Designing a minibinder against a tRNA-binding domain

How can a small protein cover a surface where greasy side chains, charges of both signs and exposed backbone lie side by side? Burying the nonpolar parts is generally favorable, but polar groups that lose their water need new partners. That is the problem posed by this site of strands, loops and a little helix on the tRNA-binding domain of the phenylalanine--tRNA ligase beta subunit from Mycobacterium bovis.

Target sequence: GPVDGPVTVGRVADIEELTGYKKPIRACAVDIGDRQYREIICGATNFAVGDLVVVALPGATLPGGFTISARKAYGRNSDGMICSAAELNLGADHSGILVLPPGAAEPGADGA

The 72-residue starting binder: GVEAPFPVNSPEGRRMRRELFRQIRAARAYAEPGSPNAEVMLEILKMEYAIGSGRPPNQYSEKEAEEEEAAD

This is the structural model for those sequences.
Amino acid sequence: GPVDGPVTVGRVADIEELTGYKKPIRACAVDIGDRQYREIICGATNFAVGDLVVVALPGATLPGGFTISARKAYGRNSDGMICSAAELNLGADHSGILVLPPGAAEPGADGA
Amino acid sequence: GVEAPFPVNSPEGRRMRRELFRQIRAARAYAEPGSPNAEVMLEILKMEYAIGSGRPPNQYSEKEAEEEEAAD
């Protein structure tokens, strides 16, 4: 399918704004269930601590064959990608990431 | 750590850059038009390609990547 592999609901636990770059760069701590935290670099700014988001973890494949892996960037390790609706093939919106309504799911739930 | 993970001219290094270039091409579908999330990911992939070529992370060259792909 167009979205395969480990895609899960997470809750944003912390956001650190990385300074010194020409665009917004955030290092986000995301609880992907049972307080299993992943640090993920994200360029979107449309979310806050406490929000439910959809995370593609290393090994996931997004539409167009874009494969997620752990990467080093901006002096940090990024263990996934916080996805937009477009990246999940749920619509055309990629102006920011997809934020789920409160109570829509629990961290660790299947996000695909 | 910004050192190349393999010797630049090794088979492993070339295979890594080929995969990174494939991912760069795939990521472009998301970076247009103005997806900030996808643009950051594209930047990360380009920095990794440059490092894997033995260059500073800000010196990715699309033309050089295309030339390497064509030579394989």

Every structure here is predicted, and every verdict on binding is computed from those structures rather than measured. The starting binder meets the target with two helices and the loop between them. Each candidate is made from the current lead and compared with it, and all changes are in the binder.

1. Problem: What do A38M and M41Q do together? In helix 2, A38 only grazes target E87, while M41 rests on target F66 and M81. Solution: The pair is favored by the calculation and becomes the current lead. M38 reaches target F66, M81 and E87, and Q41 keeps the M81 contact. The long methionine probably fills space that alanine leaves empty, though neither change is tested alone.

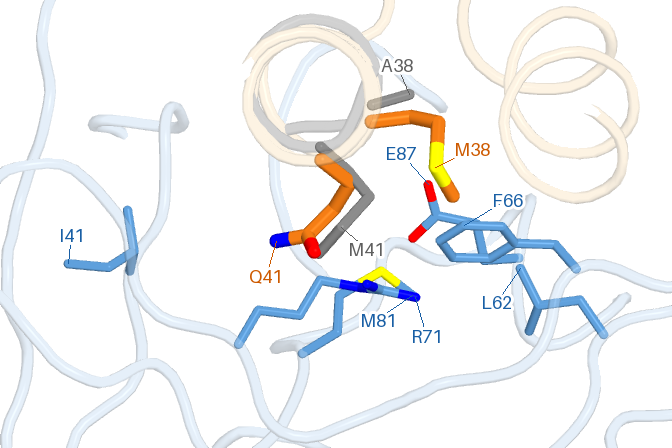
M41Q and A38M near target F66, M81 and E87, with old side chains gray, new ones orange and target residues blue. Each close-up shows one of several predicted models, with close polar atoms joined by dashes; the description keeps to bonds found in a majority of the models.

2. Problem: N37, in helix 2, hydrogen-bonds to target E87 and the I82 backbone and touches target I97. How does N37V fare? Solution: It is predicted to bind more tightly and is carried forward. Valine gives up both hydrogen bonds and lies against target M81. Nonpolar contact here may be worth more than asparagine's bonds, which come at the cost of shedding water.

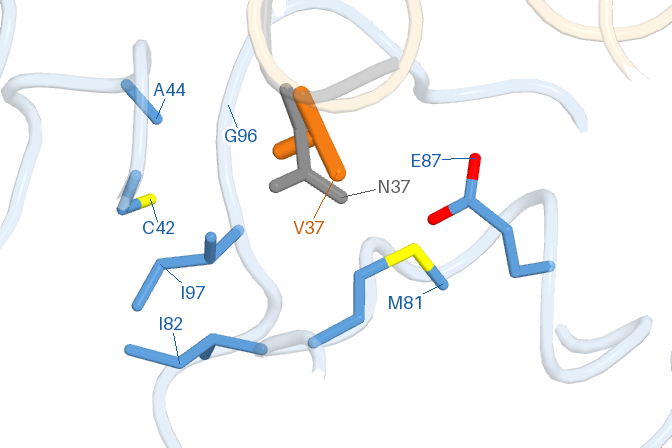
N37V beside target M81, I82, E87 and I97.

3. Problem: What follows from V37Q, which replaces the valine touching target M81 with a longer, polar side chain? Solution: Computed binding is about the same, so valine stays. Q37 contacts target M81, G96 and I97 and hydrogen-bonds to E87 and the H94 backbone. Elsewhere, binder Q23 loses a hydrogen bond and binder E43 stops leaning on target Y74, so gains and losses may cancel.

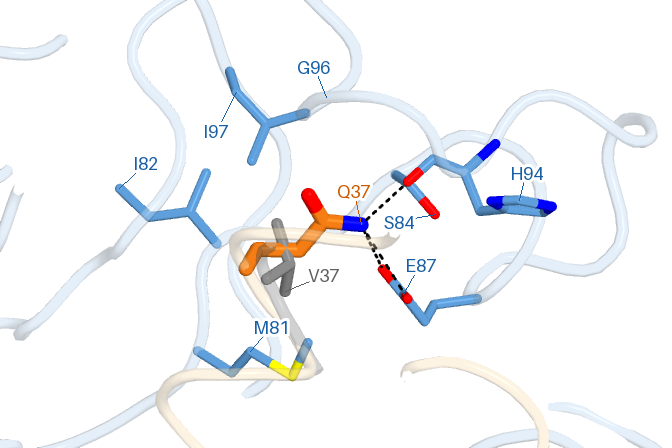
V37Q among target M81, E87, H94, G96 and I97.

4. Problem: What happens with M38A, E39D and E43W, all in helix 2? M38 covers target F66, M81 and E87, and E39 brushes target K23. E43 forms a salt bridge with that lysine and both touches and hydrogen-bonds to target Y74. Solution: The calculation strongly disfavors the trio, and the lead stands. No reliable pose emerges. Losing the methionine's packing or the salt bridge could each be responsible.

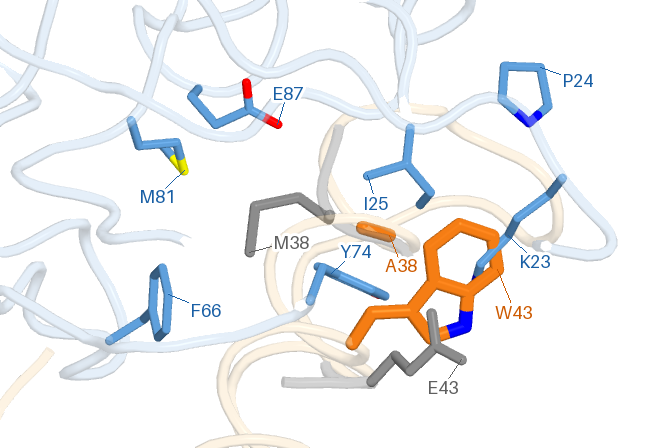
E43W and M38A, overlaid on the lead's pose, with target K23, F66, Y74 and M81.

5. Problem: Does it matter if V37Q is joined by E39A? V37 sits against target M81, and E39 is just within reach of target K23. Solution: The modelled interaction gets weaker, and the pair is dropped. Q37 hydrogen-bonds to target S84 and E87 but misses M81, while A39 has no lasting contact. Since V37Q alone is neutral, suspicion falls on E39A, which removes a negative charge near the lysine.

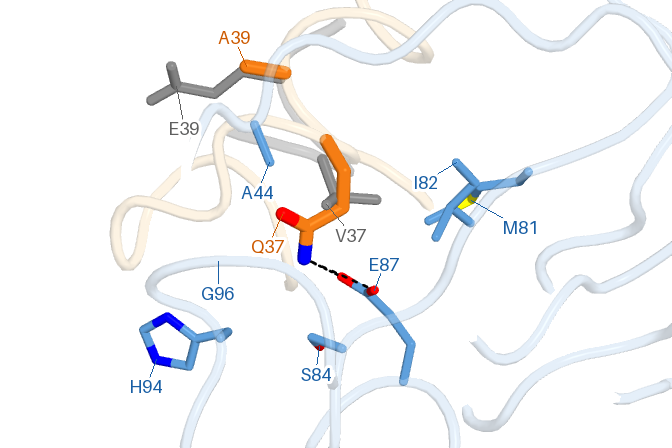
V37Q and E39A, with target M81, S84, E87 and H94.

6. Problem: I44, in helix 2, lies across target R71, A73 and Y74. What is the effect of I44T? Solution: Predicted binding holds steady, and the lead keeps isoleucine. Threonine still meets target R71 and A73, while binder V40 picks up contact with Y74. Threonine branches close to the backbone, as isoleucine does, which may let it sit similarly.

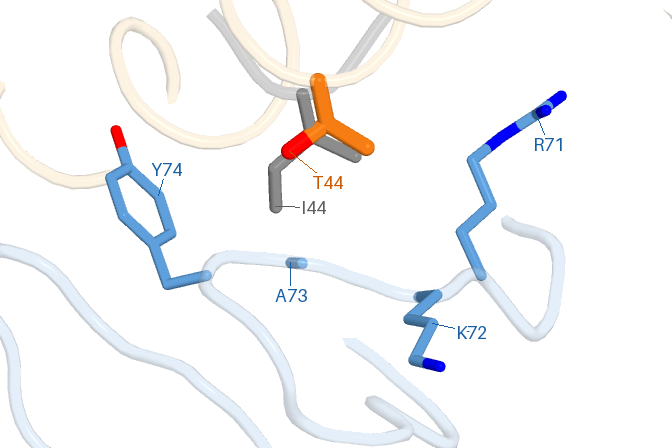
I44T facing target R71, A73 and Y74.

7. Problem: How do Y30K, P33R and V37S combine? In helix 1, Y30 touches target L62, P63 and E87 and hydrogen-bonds to the P63 backbone, and P33 meets target H94. V37 contacts target M81. Solution: Computed binding goes down, so none is kept. K30 only skims the surface, R33 makes a backbone hydrogen bond to target H94, and S37 bonds to E87. These polar contacts apparently do not repay the lost ring and valine packing.

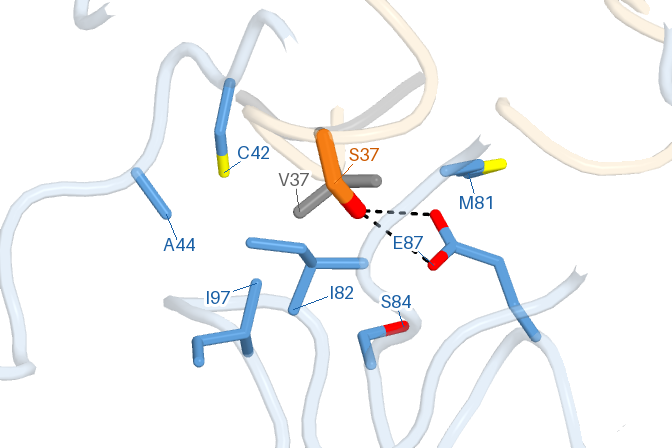
V37S near target M81, S84 and E87.

8. Problem: What comes of A26Y with E39Q? A26, in helix 1, nestles against target G65 and F66, and E39 is at the edge of target K23. Solution: The pair is expected to hurt and is set aside. Y26 reaches target P63, G64 and F66, but binder A27 loses F66 and binder Y30 loses L62. The ring may displace its neighbors, and the missing charge at 39 may also matter.

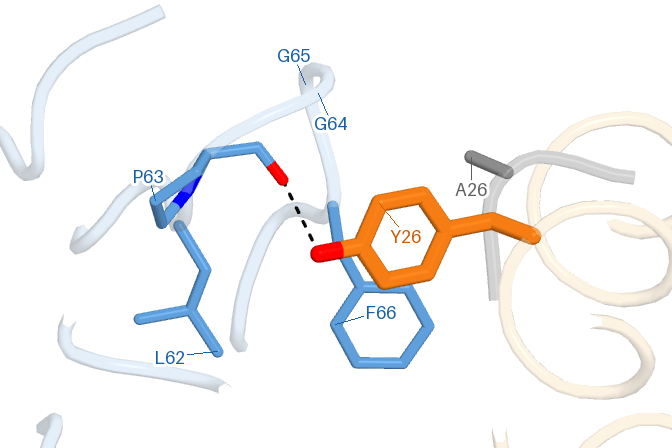
A26Y alongside target P63, G64, G65 and F66.

9. Problem: E43 engages target K23 and Y74, and I44 spans target R71, A73 and Y74. What do the chemically similar replacements E43D and I44L do? Solution: The candidate is predicted to bind much more weakly and goes no further. D43 keeps the salt bridge and hydrogen bond, though not the packing on target Y74, and L44 touches the same residues as isoleucine. The contacts do not explain so large a drop.

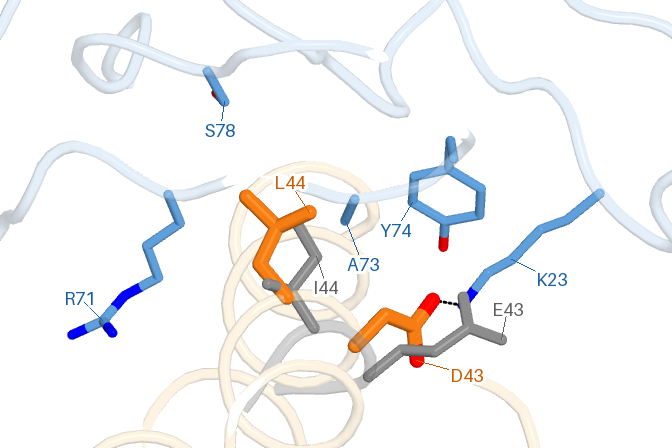
I44L and E43D with target K23, R71, A73 and Y74.

10. Problem: What is the result of E39G with E43Q? E39 lies near target K23, while E43 pairs with that lysine and bonds to target Y74. Solution: Computed binding falls sharply, with no dependable pose, and the lead is unchanged. Both negative charges near the lysine are gone, and glycine may also loosen helix 2.

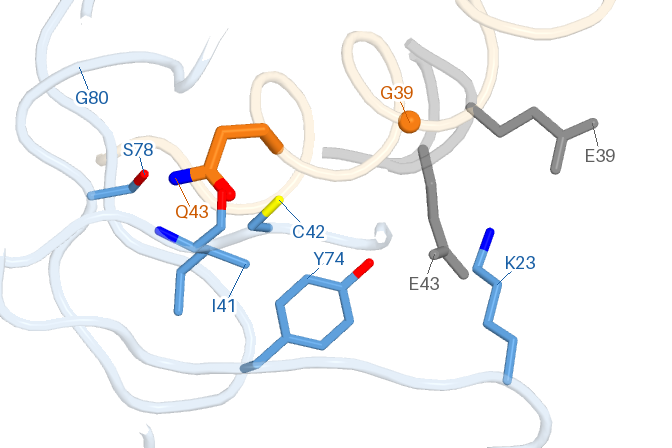
E43Q and E39G, placed on the lead's pose, near target K23 and Y74.

11. Problem: What about E43F alone, which puts an aromatic ring where glutamate contacts target K23 and Y74? Solution: It is heavily disfavored by the calculation and is discarded. The model finds no convincing placement for the binder. This single change shows that position 43 matters in this lead, probably because phenylalanine can supply neither the salt bridge nor the hydrogen bond.

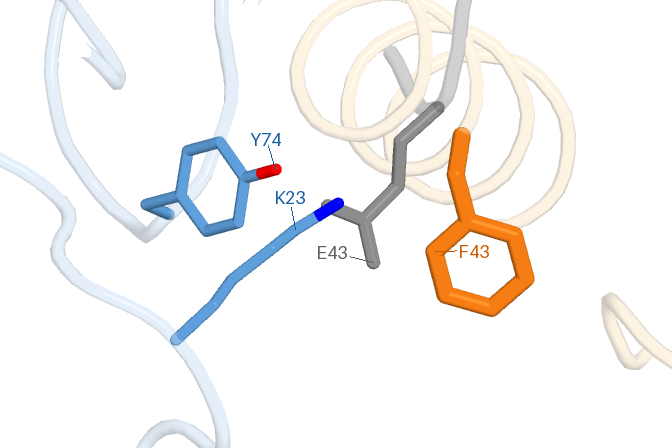
E43F, superimposed on the lead's pose, beside target K23 and Y74.

12. Problem: How do L20R, A26H and M47I fare? In helix 1, L20 grazes target R71 and A26 meets target G65 and F66. In helix 2, M47 rests on target Y74. Solution: The modelled interaction gets far weaker, and the lead remains. R20 brings positive charge close to target R71, H26 touches G64 and F66, and I47 has no stable contact. Binder Q23 also loses its hydrogen bonds to the target backbone. Repulsion, crowding and lost packing may all contribute.

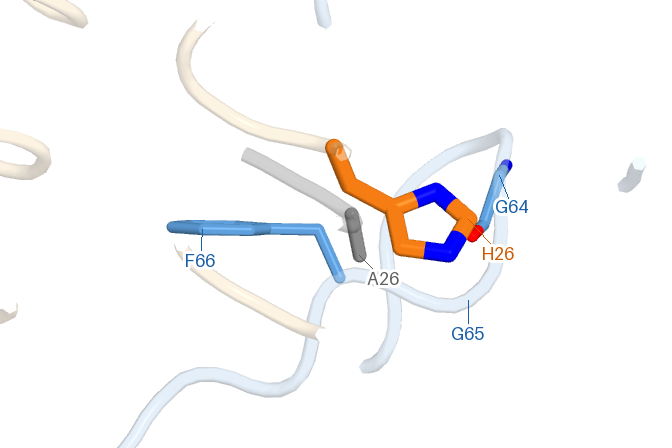
A26H next to target G64, G65 and F66.

13. Problem: L45, in helix 2, presses against target R71. What does shortening it with L45A do? Solution: Predicted binding drops steeply, so leucine stays. Alanine hardly reaches the arginine, and more distant contacts fail too, including the hydrogen bonds from binder Y30 to target P63 and from binder E43 to target Y74. Leucine's bulk seems to help seat the whole binder.

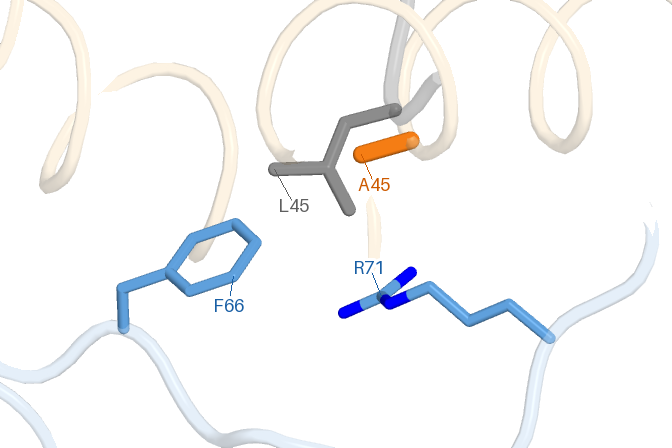
L45A opposite target F66 and R71.

14. Problem: What happens when A27G accompanies E43Q? A27, in helix 1, touches target F66, and E43 holds target K23 and Y74. Solution: The pair is expected to hurt badly and is not adopted. No trustworthy pose is found. Glutamine lacks the charge for a salt bridge, while glycine removes a methyl group and tends to destabilize helices, so either could be the cause.

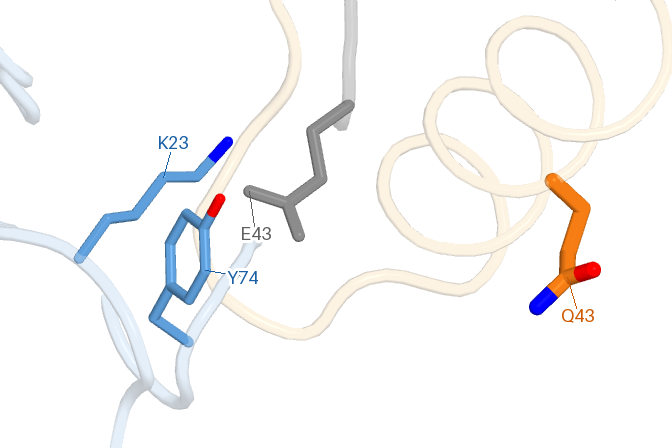
E43Q, set onto the lead's pose, with target K23 and Y74.

15. Problem: What do Y30W, P33A and V37Q do as a set? Y30 contacts target L62, P63 and E87, P33 meets target H94, and V37 touches target M81. Solution: Computed binding goes up, and this becomes the current lead. W30 keeps the hydrogen bond to the target P63 backbone and spreads over P63, A86, E87 and H94. A33 and Q37 both hydrogen-bond to target H94, and Q37 also bonds to E87 and touches M81, although binder E43 loses Y74. V37Q alone is neutral, so the gain probably needs at least one of its companions.

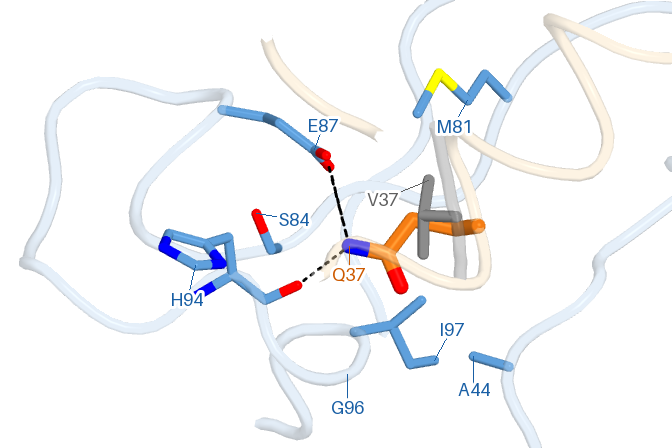
V37Q surrounded by target M81, E87, H94, G96 and I97.

16. Problem: G1, at the binder's tip, and G52, in helix 2, make no lasting contact with the target. What do G1N and G52A do? Solution: The modelled interaction is essentially unchanged, and the lead keeps its glycines. Neither new residue engages the target, which fits the neutral result.

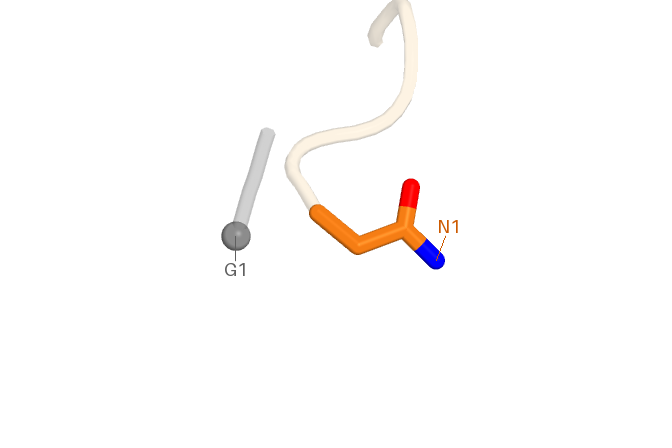
G1N, with the earlier binder overlaid on the new pose and no target residue close enough to draw.

17. Problem: F21, in helix 1, and N58, in a loop, also have no lasting target contact. What do F21R and N58E do? Solution: The candidate is predicted to bind more tightly and takes over as the current lead. Neither new side chain makes a steady contact either, so direct interactions do not explain the gain.

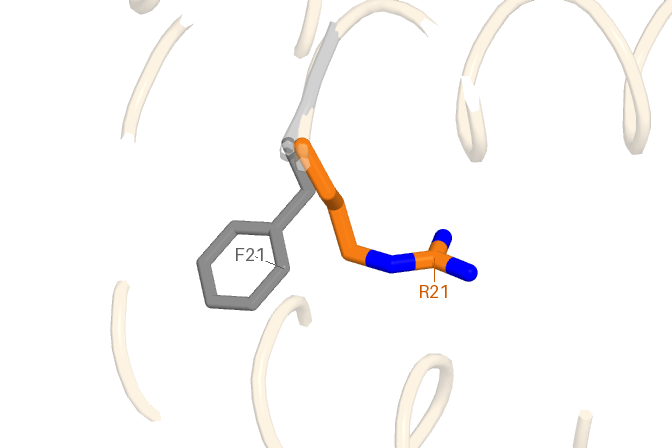
F21R, with no target residue near enough to be shown.

18. Problem: What is the effect of Q23T and A27V in helix 1? Q23 touches target T67 and hydrogen-bonds to its backbone, and A27 sits on target F66. Solution: The calculation disfavors the pair, and the lead holds. Both new residues contact target F66, but the T67 bond disappears and binder Q41 and L45 lose F66. Threonine may be too short for the bond, and the branched side chains may crowd the ring.

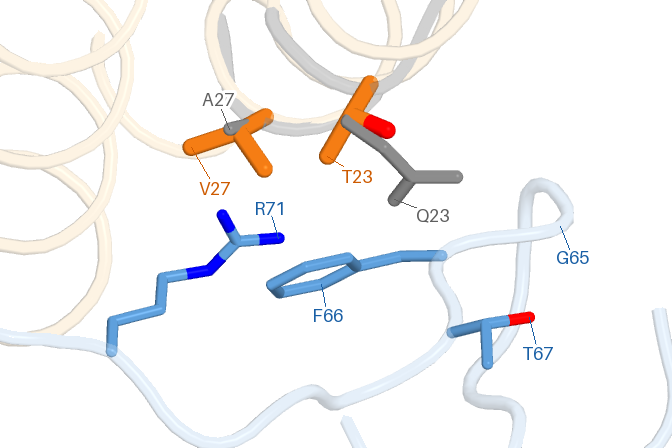
Q23T and A27V against target G65, F66 and T67.

19. Problem: How do W30L and P36E fare? W30 covers target P63, A86, E87 and H94, while P36, early in helix 2, rests on target A44 and S95. Solution: They are predicted to bind far more weakly and are left out. L30 touches only target P63, E36 merely brushes H94 and G96, and binder A33 and Q37 lose their hydrogen bonds to H94. The two rings probably help hold this end of the binder against the target, though their shares cannot be separated.

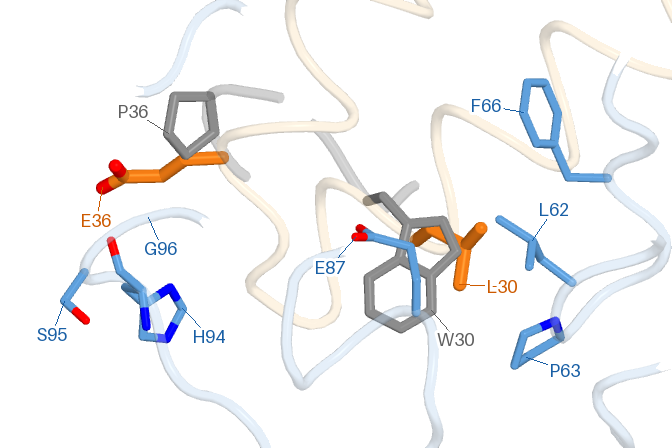
W30L and P36E near target P63, E87, H94 and S95.

The best design overall is candidate 17, which is predicted to bind far more tightly than the start and has a confidently modelled interface. It carries F21R, Y30W, P33A, N37Q, A38M, M41Q and N58E.

Final sequence: GVEAPFPVNSPEGRRMRRELRRQIRAARAWAEAGSPQMEVQLEILKMEYAIGSGRPPEQYSEKEAEEEEAAD

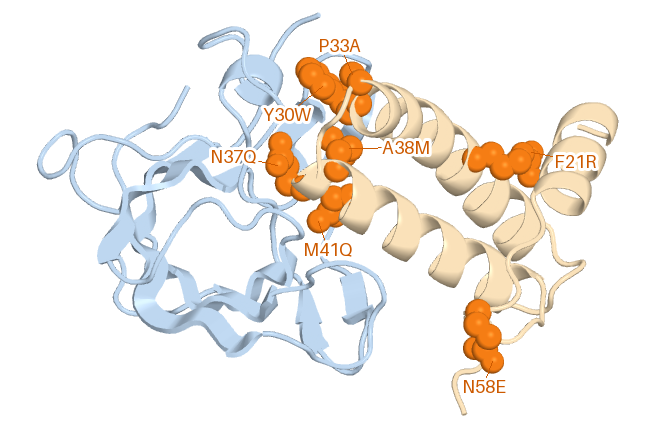
The whole final complex, with the target pale blue, the binder pale orange and side chains that differ from the start as orange spheres.

What does this target want from a binder? The predictions favor close cover of target F66 and M81, supplied by small alanines at binder positions 26 and 27, methionine at 38 and glutamine at 41. Leucine at 45 adds bulk against target F66 and R71, while binder I44 and M47 meet target Y74, with threonine tolerated at 44. Position 30 seems to suit a large aromatic residue that can hydrogen-bond to the target P63 backbone, and position 37 suits valine or glutamine reaching target M81.

Polar contacts border this patch: binder Q23 bonds to the target T67 backbone, and binder E48 pairs with target R71. The predictions also favor glutamates at 39 and 43, near target K23. Every candidate replacing E43 is strongly disfavored, even one carrying aspartate, although E39 makes the salt bridge in the final model.

The calculations argue most directly against shrinking binder L45 or putting phenylalanine at 43. Less certainly, because these changes come in groups, they argue against bulky residues at 26, lysine or leucine at 30, shortening Q23, replacing P36 with glutamate, and placing positive charge beside target R71.